Substitutions in a nanobody directed against a Marinitoga cupin

Target cupin sequence, possibly one domain of the protein: MKIIKYDSLEKLSEVNFDARKLLTSKKLEIVLISLESGEVVKKHSTPFDAIFFISKGKGVVELSDEKIDVNENDMIYCDKNIEHGIINNSNDRLNVLVIKLLN

Starting nanobody (VHH) sequence: EVQLVESGGGVVQPGGSLRLSCAASGFTFSDHSMHWVRQAPGKGPEWVSSIYNSGNPTLYADSVKGRFTISRDNSKNTLYLQMNSLRPEDTALYYCARTWPLFFATPNNLEEIDYSSQGTLVTVSS

Predicted structure:
Amino acid sequence: MKIIKYDSLEKLSEVNFDARKLLTSKKLEIVLISLESGEVVKKHSTPFDAIFFISKGKGVVELSDEKIDVNENDMIYCDKNIEHGIINNSNDRLNVLVIKLLN
Amino acid sequence: EVQLVESGGGVVQPGGSLRLSCAASGFTFSDHSMHWVRQAPGKGPEWVSSIYNSGNPTLYADSVKGRFTISRDNSKNTLYLQMNSLRPEDTALYYCARTWPLFFATPNNLEEIDYSSQGTLVTVSS
Repeated sequence: MKIIKYDSLEKLSEVNFDARKLLTSKKLEIVLISLESGEVVKKHSTPFDAIFFISKGKGVVELSDEKIDVNENDMIYCDKNIEHGIINNSNDRLNVLVIKLLN
Repeated sequence: EVQLVESGGGVVQPGGSLRLSCAASGFTFSDHSMHWVRQAPGKGPEWVSSIYNSGNPTLYADSVKGRFTISRDNSKNTLYLQMNSLRPEDTALYYCARTWPLFFATPNNLEEIDYSSQGTLVTVSS
């Protein structure tokens, strides 16, 4: 059994937003991304599937050429190689739990 | 300061093998996807292979699939490229590169590389 305390985790260096790795293993990686108003995770693609769960706030998820409004408790499953990004266009903090499926 | 230093290049006959190494320092190596890029004389950069933070997944350009193997040892801050069945068209300056944390370079996104090095020369000639 393992408990991961968010407040004990260091922010990733060299990124322009608050991102913290909750868990890293061979099968998956879990990151919590916390965006202030106006912050953006630039559109990019990855060679693995990922799940985005909106744990707090609202914003926009970019998928390829589409922009999708998302709210708290929404989930997006992003297939590998699909470009994706996250925009906090709200006035409040946006938290997104990212689960990367590495197999 | 970020440093990436390649080694292991040289001259080899067609069908031969080389193993390239890239020693990293000045950053948290395990937080970055790592890449091999090559540049043949008179040509632009060509993406060769990529490897995610933990060692999986790996990606290869079609031209090197089945012949090259990318790997990393996060305990030694070192990236590797095992090159087998080398061909004259593999002749190039090979350099390692990293992308920003959480990001992963794809064949169409070489501009997402935030740091690269001087490279090591591989010459394949009969």

In the starting complex, binder Tyr52, Pro57, Leu59 and Phe104 covered a patch formed by target Pro47, Phe48 and Leu102, while the binder's own Leu102 met a second hydrophobic patch. Binder Asp31, Arg98 and Glu112 formed salt bridges with target Lys21, Glu14 and Lys42, respectively. Numbering is sequential along each chain and follows no antibody scheme.

All structures and outcomes were computed, and none was measured. Each variant was compared with the reference, the best design up to that point, initially the starting nanobody.

1. The substitution p.Trp100Arg replaced a ring that rested against target Glu14. With it in place, the binder was predicted to fall far short of the reference. No reliable binding arrangement emerged, so contacts could not explain the loss.

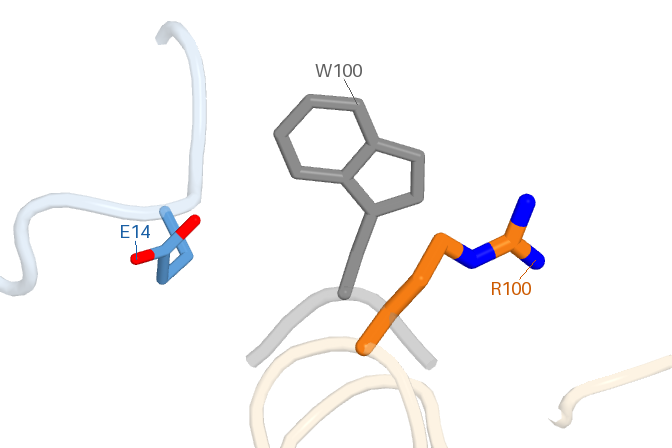
Binder p.Trp100Arg beside target Glu14, with the old side chain gray, the new one orange and the target blue. Dashes in these pictures mark polar contacts in a single prediction; the text counts only contacts that most of the models share.

2. Binder His32, which only grazed target Glu14, was changed by p.His32Lys. Predicted binding weakened sharply. The binder could not be placed with confidence, suggesting that a nearby carboxylate was not enough to make lysine suitable.

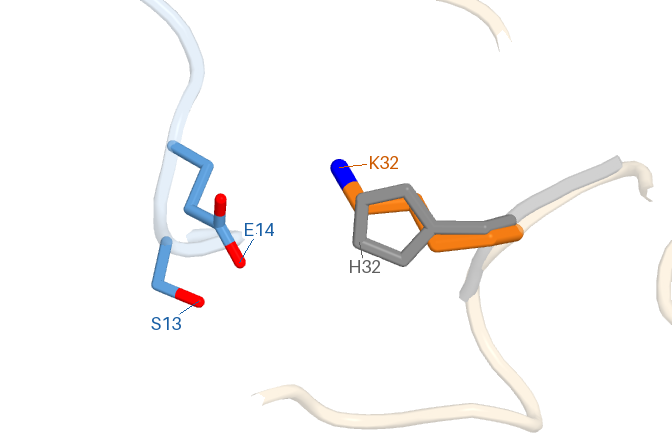
Binder p.His32Lys, overlaid on the reference pose, with target Ser13 and Glu14.

3. The substitution p.Asn53Asp added negative charge to a residue in marginal contact with target Lys21 and Glu29. The modelled interaction roughly matched that of the reference. Asp53 formed a salt bridge with Lys21 but lay close to Glu29, so attraction and repulsion may have cancelled. The change was not kept.

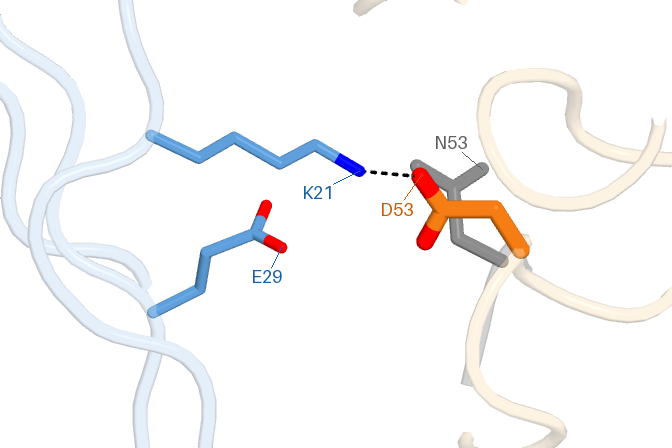
Binder p.Asn53Asp with target Lys21 and Glu29.

4. In p.His32Leu, a hydrophobic side chain replaced the histidine that brushed target Glu14. Predicted affinity decreased greatly. No dependable complex was obtained, leaving the cause uncertain.

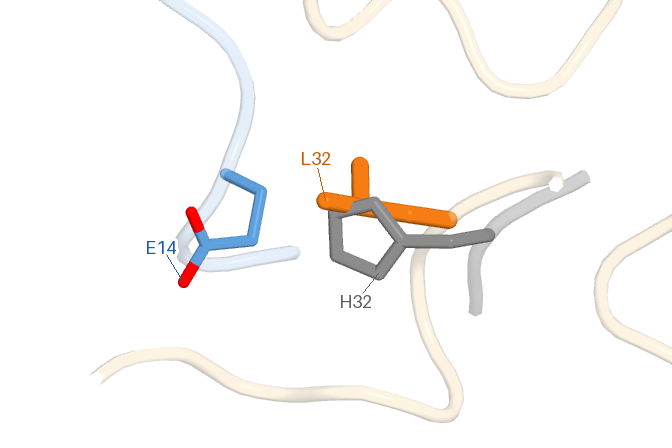
Binder p.His32Leu with target Glu14.

5. This variant combined p.Leu102Phe and p.Pro107Glu. Binder Leu102 had packed against target Leu12, Phe17 and Val31, whereas Pro107 had no persistent contact. The model indicated improved binding, and the variant became the reference. Phe102 kept those partners, added target Val15, Ala19 and Ile33, and made a backbone hydrogen bond to target His44. Binder Ser30 gained a backbone hydrogen bond to target Lys21, and Glu107 found no steady partner. The larger ring plausibly filled the hydrophobic patch better, although neither substitution was tested alone.

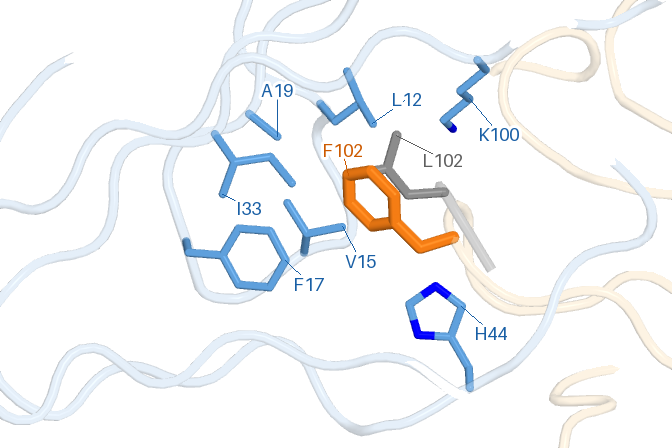
Binder p.Leu102Phe with target Leu12, Val15, Phe17, Ala19, Ile33, His44 and Lys100.

6. The substitution p.His32Leu was applied to the new reference, where His32 hydrogen-bonded to target Glu14. The resulting binder was predicted to underperform the reference. Leu32 lay against Glu14 but could not hydrogen-bond to it, a likely cost. Elsewhere, binder Thr28 gained a hydrogen bond to target Ser13, and binder Asn56 lost one to the backbone of target Leu102.

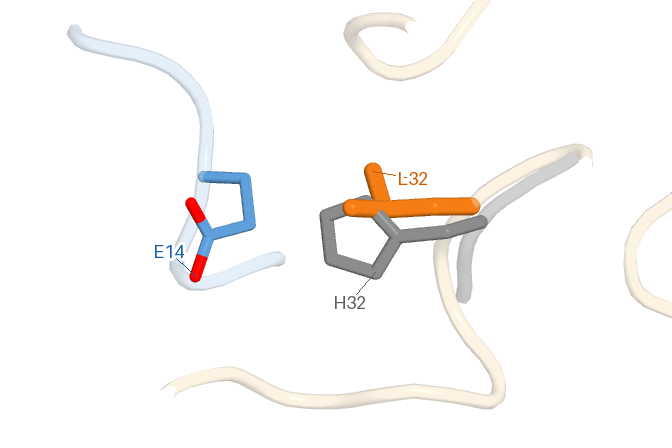
Binder p.His32Leu beside target Glu14.

7. The substitution p.Pro101Ala removed a ring that sat against target Val15. Computed binding weakened. Ala101 scarcely reached Val15, and the loss of both packing and proline's backbone restraint may have contributed.

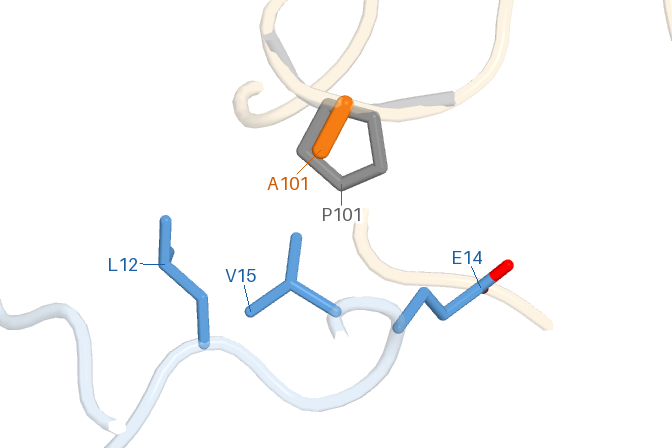
Binder p.Pro101Ala with target Leu12, Glu14 and Val15.

8. In p.Trp100Gln, glutamine replaced a tryptophan that now contacted target Val15 and hydrogen-bonded to the backbone of target Glu14. The predicted interaction was stronger than that of the reference, and the substitution was carried forward. Gln100 only skimmed Glu14, while binder Phe102 gained packing against target His44 and lost it against Val31. A smaller, neutral residue may have let the loop settle in a way that tryptophan and arginine did not.

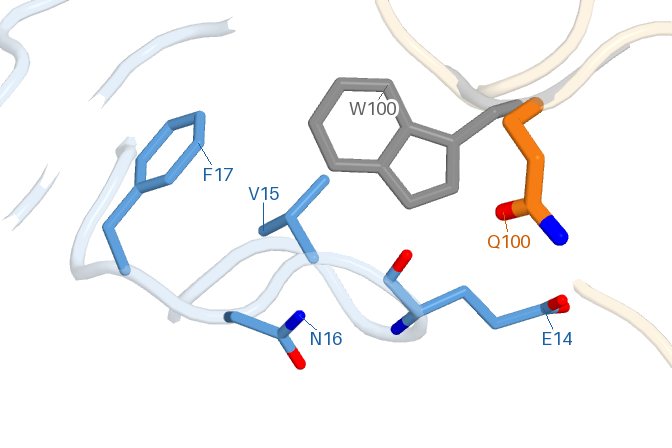
Binder p.Trp100Gln with target Glu14, Val15, Asn16 and Phe17.

9. This variant paired p.Ser30Asp with p.Tyr52Arg. Ser30 had made a backbone hydrogen bond to target Lys21, while Tyr52 had hydrogen-bonded to target Glu29 and Lys100 and packed against target Phe48 and Leu102. Predicted affinity fell steeply. No credible pose remained. Losing tyrosine's polar and aromatic contacts was a plausible cause, but the two effects could not be separated.

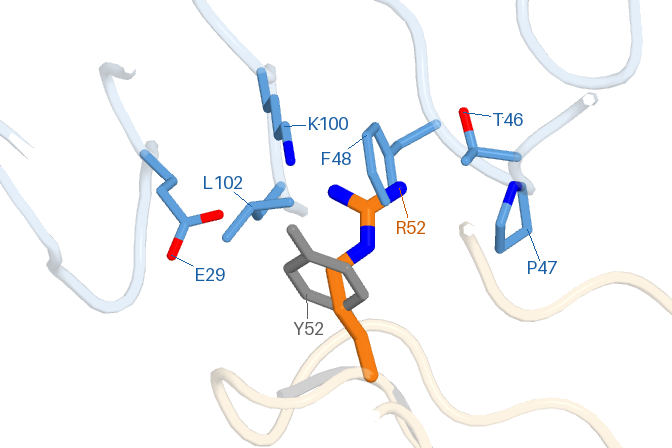
Binder p.Tyr52Arg, overlaid on the reference pose, with target Glu29, Phe48, Lys100 and Leu102.

10. The substitution p.Thr106Gly removed a side chain with no lasting target contact. The model reported impaired binding. Gly106 also lacked a partner, but binder Phe102 exchanged target Leu12 and Val15 for Val31 and Lys100, and binder Ser30 lost its bond to target Lys21. Glycine's flexibility may have disturbed the loop that positioned Phe102.

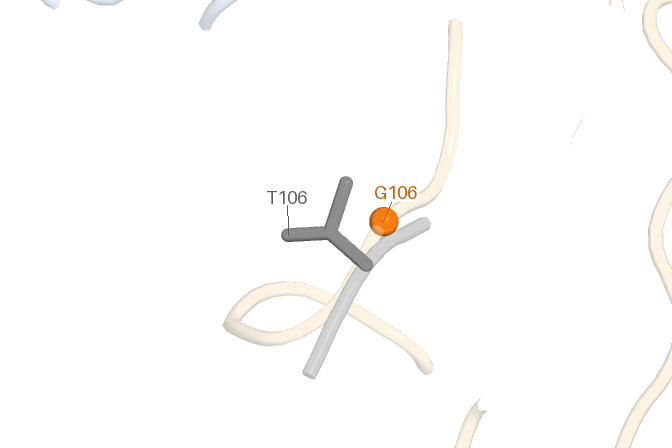
Binder p.Thr106Gly, with no target residue near enough to be drawn.

11. Binder Ser54, in faint contact with target Thr24, Ser25 and Leu102, was changed by p.Ser54Val. This yielded a binder expected to grip the target more firmly, which became the reference. Val54 packed against target Leu102, possibly extending the hydrophobic contact made by binder Tyr52.

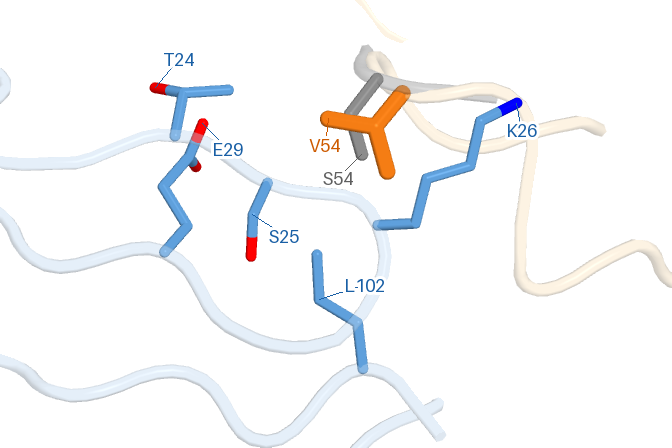
Binder p.Ser54Val with target Thr24, Ser25, Lys26, Glu29 and Leu102.

12. The substitutions p.Phe102Tyr and p.Phe103Val were made together. Phe102 had contacted target Leu12, Val15, Phe17, Ala19, Val31, Ile33 and His44, and Phe103 had also rested on His44. With both in place, the binder underperformed the reference in the prediction. Tyr102 gained target Val41 but lost Leu12, Ala19, Val31 and Ile33. Val103 made no stable contact, and binder Val54 lost its packing. The hydroxyl may have suited the nonpolar patch poorly, though shortening residue 103 could also have been responsible.

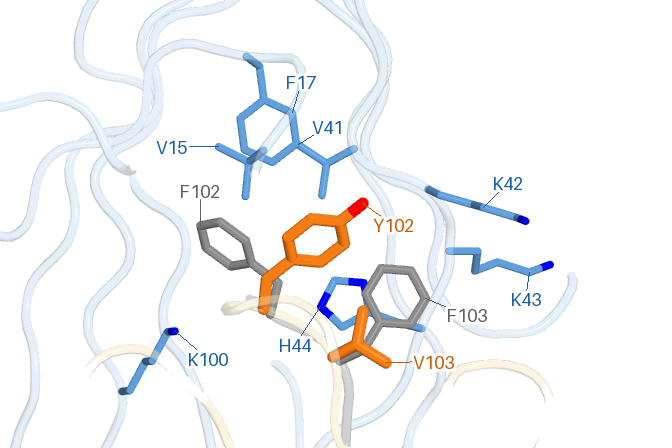
Binder p.Phe102Tyr and p.Phe103Val with target Val15, Phe17, Val41 and His44.

13. This variant combined p.Val54Ser and p.Gln100Pro. Val54 had leaned on target Leu102, and Gln100 had no consistent contact. Predicted binding held about steady, and the reference was retained. Ser54 only grazed target Thr24 and Leu102, and Pro100 had no steady partner. Proline may have offset the loss of valine by shaping the loop, but the contacts did not show this.

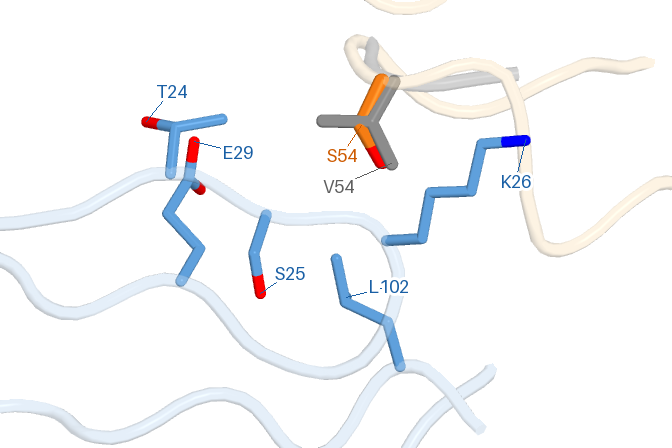
Binder p.Val54Ser with target Thr24, Ser25, Lys26, Glu29 and Leu102.

14. The substitution p.Thr106Gly was repeated on the Val54 reference, where Thr106 still lacked a steady target contact. Computed affinity decreased greatly. Gly106 made none either, while binder Phe102 lost target Leu12, Val15 and Ala19 and gained a backbone hydrogen bond to target Lys100. Binder Phe103 picked up target Phe17 and Val41. This rearrangement again suggested that Thr106 supported the loop.

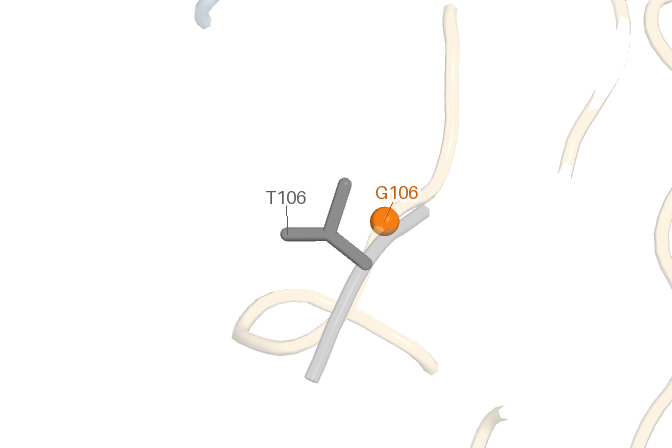
Binder p.Thr106Gly, with no target residue within drawing range.

15. The substitution p.Asn56Gln lengthened a residue that hydrogen-bonded to target Asn103 and to the backbones of target Lys26 and Leu102. The model indicated essentially unaltered binding, and the change was not adopted. Gln56 kept only the bond to Lys26 but also packed against that residue, which may have compensated.

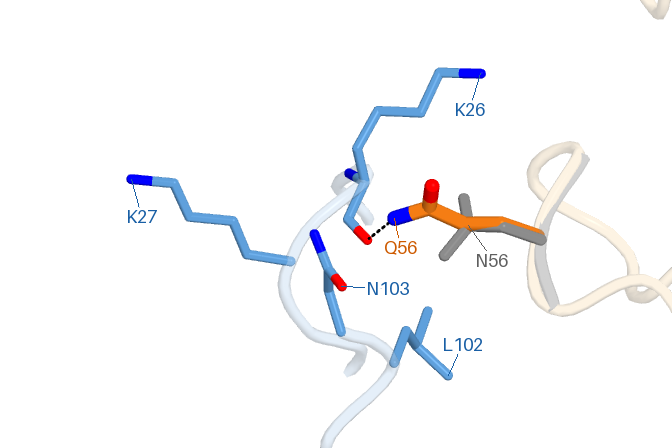
Binder p.Asn56Gln with target Lys26, Lys27, Leu102 and Asn103.

16. In p.Asn53Gly, a side chain that lightly touched target Lys21 was removed. The binder was predicted to grip about as firmly as the reference, which stayed in place. Gly53 had no steady contact, suggesting that Asn53 contributed little. Binder Val54 also lost its packing against target Leu102, so that contact may not fully explain valine's earlier benefit.

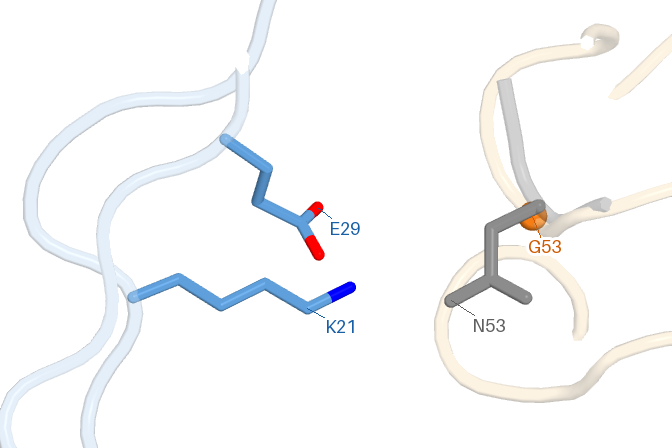
Binder p.Asn53Gly with target Lys21 and Glu29.

17. The substitution p.Phe104His altered a ring lying against target Pro47. With it in place, the binder was predicted to underperform the reference. His104 still contacted Pro47, so no lost partner explained the result. A smaller, more polar ring may have packed less favorably.

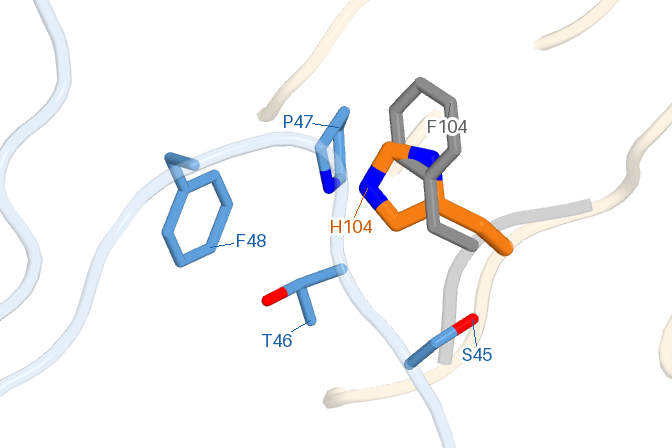
Binder p.Phe104His with target Ser45, Thr46, Pro47 and Phe48.

18. Binder Leu59, which also rested on target Pro47, was changed by p.Leu59Asn. Modelled binding weakened greatly. Asn59 hardly reached Pro47, and its polar amide was probably a poor match for the nonpolar ring.

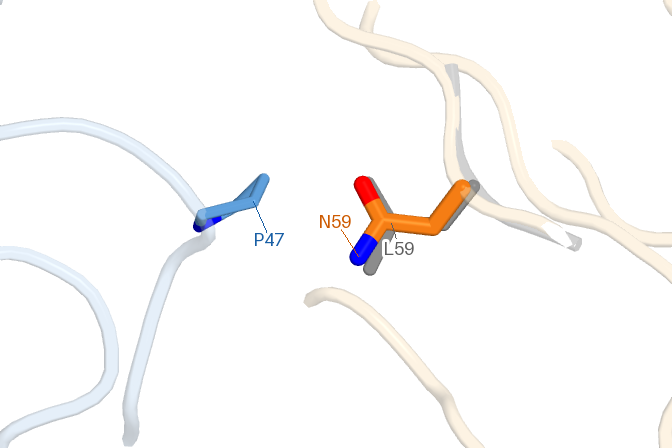
Binder p.Leu59Asn with target Pro47.

19. The substitution p.Tyr52Met replaced the residue that hydrogen-bonded to target Glu29 and Lys100 and contacted target Phe48 and Leu102. The computed interaction was weaker than that of the reference. Met52 retained only Phe48. Binder Asn53 gained a hydrogen bond to Glu29 and binder Glu112 a salt bridge with target Lys42, but these apparently could not replace tyrosine's hydroxyl and ring.

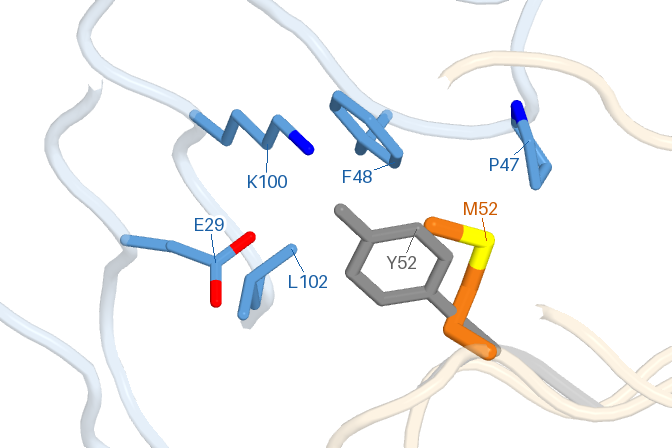
Binder p.Tyr52Met with target Glu29, Pro47, Phe48, Lys100 and Leu102.

The best design overall was variant 11, carrying p.Ser54Val, p.Trp100Gln, p.Leu102Phe and p.Pro107Glu. It was predicted to bind far better than the starting nanobody, and its interface was modelled with confidence.

Final sequence: EVQLVESGGGVVQPGGSLRLSCAASGFTFSDHSMHWVRQAPGKGPEWVSSIYNVGNPTLYADSVKGRFTISRDNSKNTLYLQMNSLRPEDTALYYCARTQPFFFATENNLEEIDYSSQGTLVTVSS

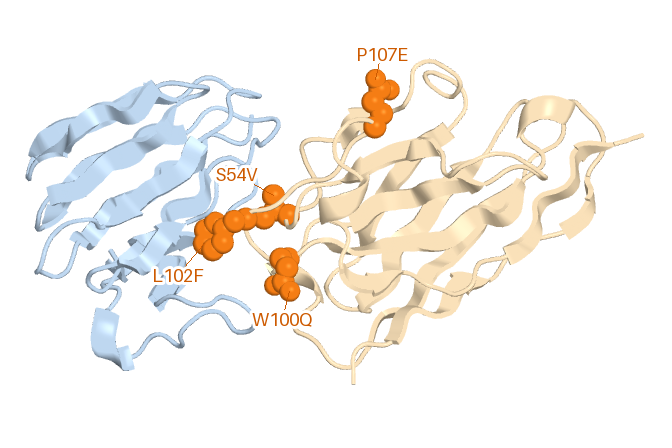
The final complex, with the target pale blue, the binder pale orange and side chains that differ from the start as orange spheres.

The predictions favored a binder that covered both hydrophobic patches. Binder Phe102, introduced together with Glu107, spanned the patch around target Phe17, flanked by Pro101 on target Val15 and Phe103 on target His44. Target Pro47 was best served by nonpolar binder Leu59 and Phe104. Nearby, binder Tyr52 supplied both a ring for packing and a hydroxyl for target Glu29 and Lys100. Valine was favored at binder position 54, histidine at 32, and a neutral residue smaller than tryptophan at 100. The salt bridges of binder Asp31 and Arg98 persisted but were not tested, and positions 53 and 56 tolerated the changes tried.

The predictions disfavored lysine or leucine at binder position 32, arginine at 100, methionine at 52, and more polar residues against target Pro47, as well as the Asp30–Arg52 and Tyr102–Val103 pairs. They also argued against alanine at 101 and glycine at 106, both of which may loosen the loop that presents Phe102 to the target.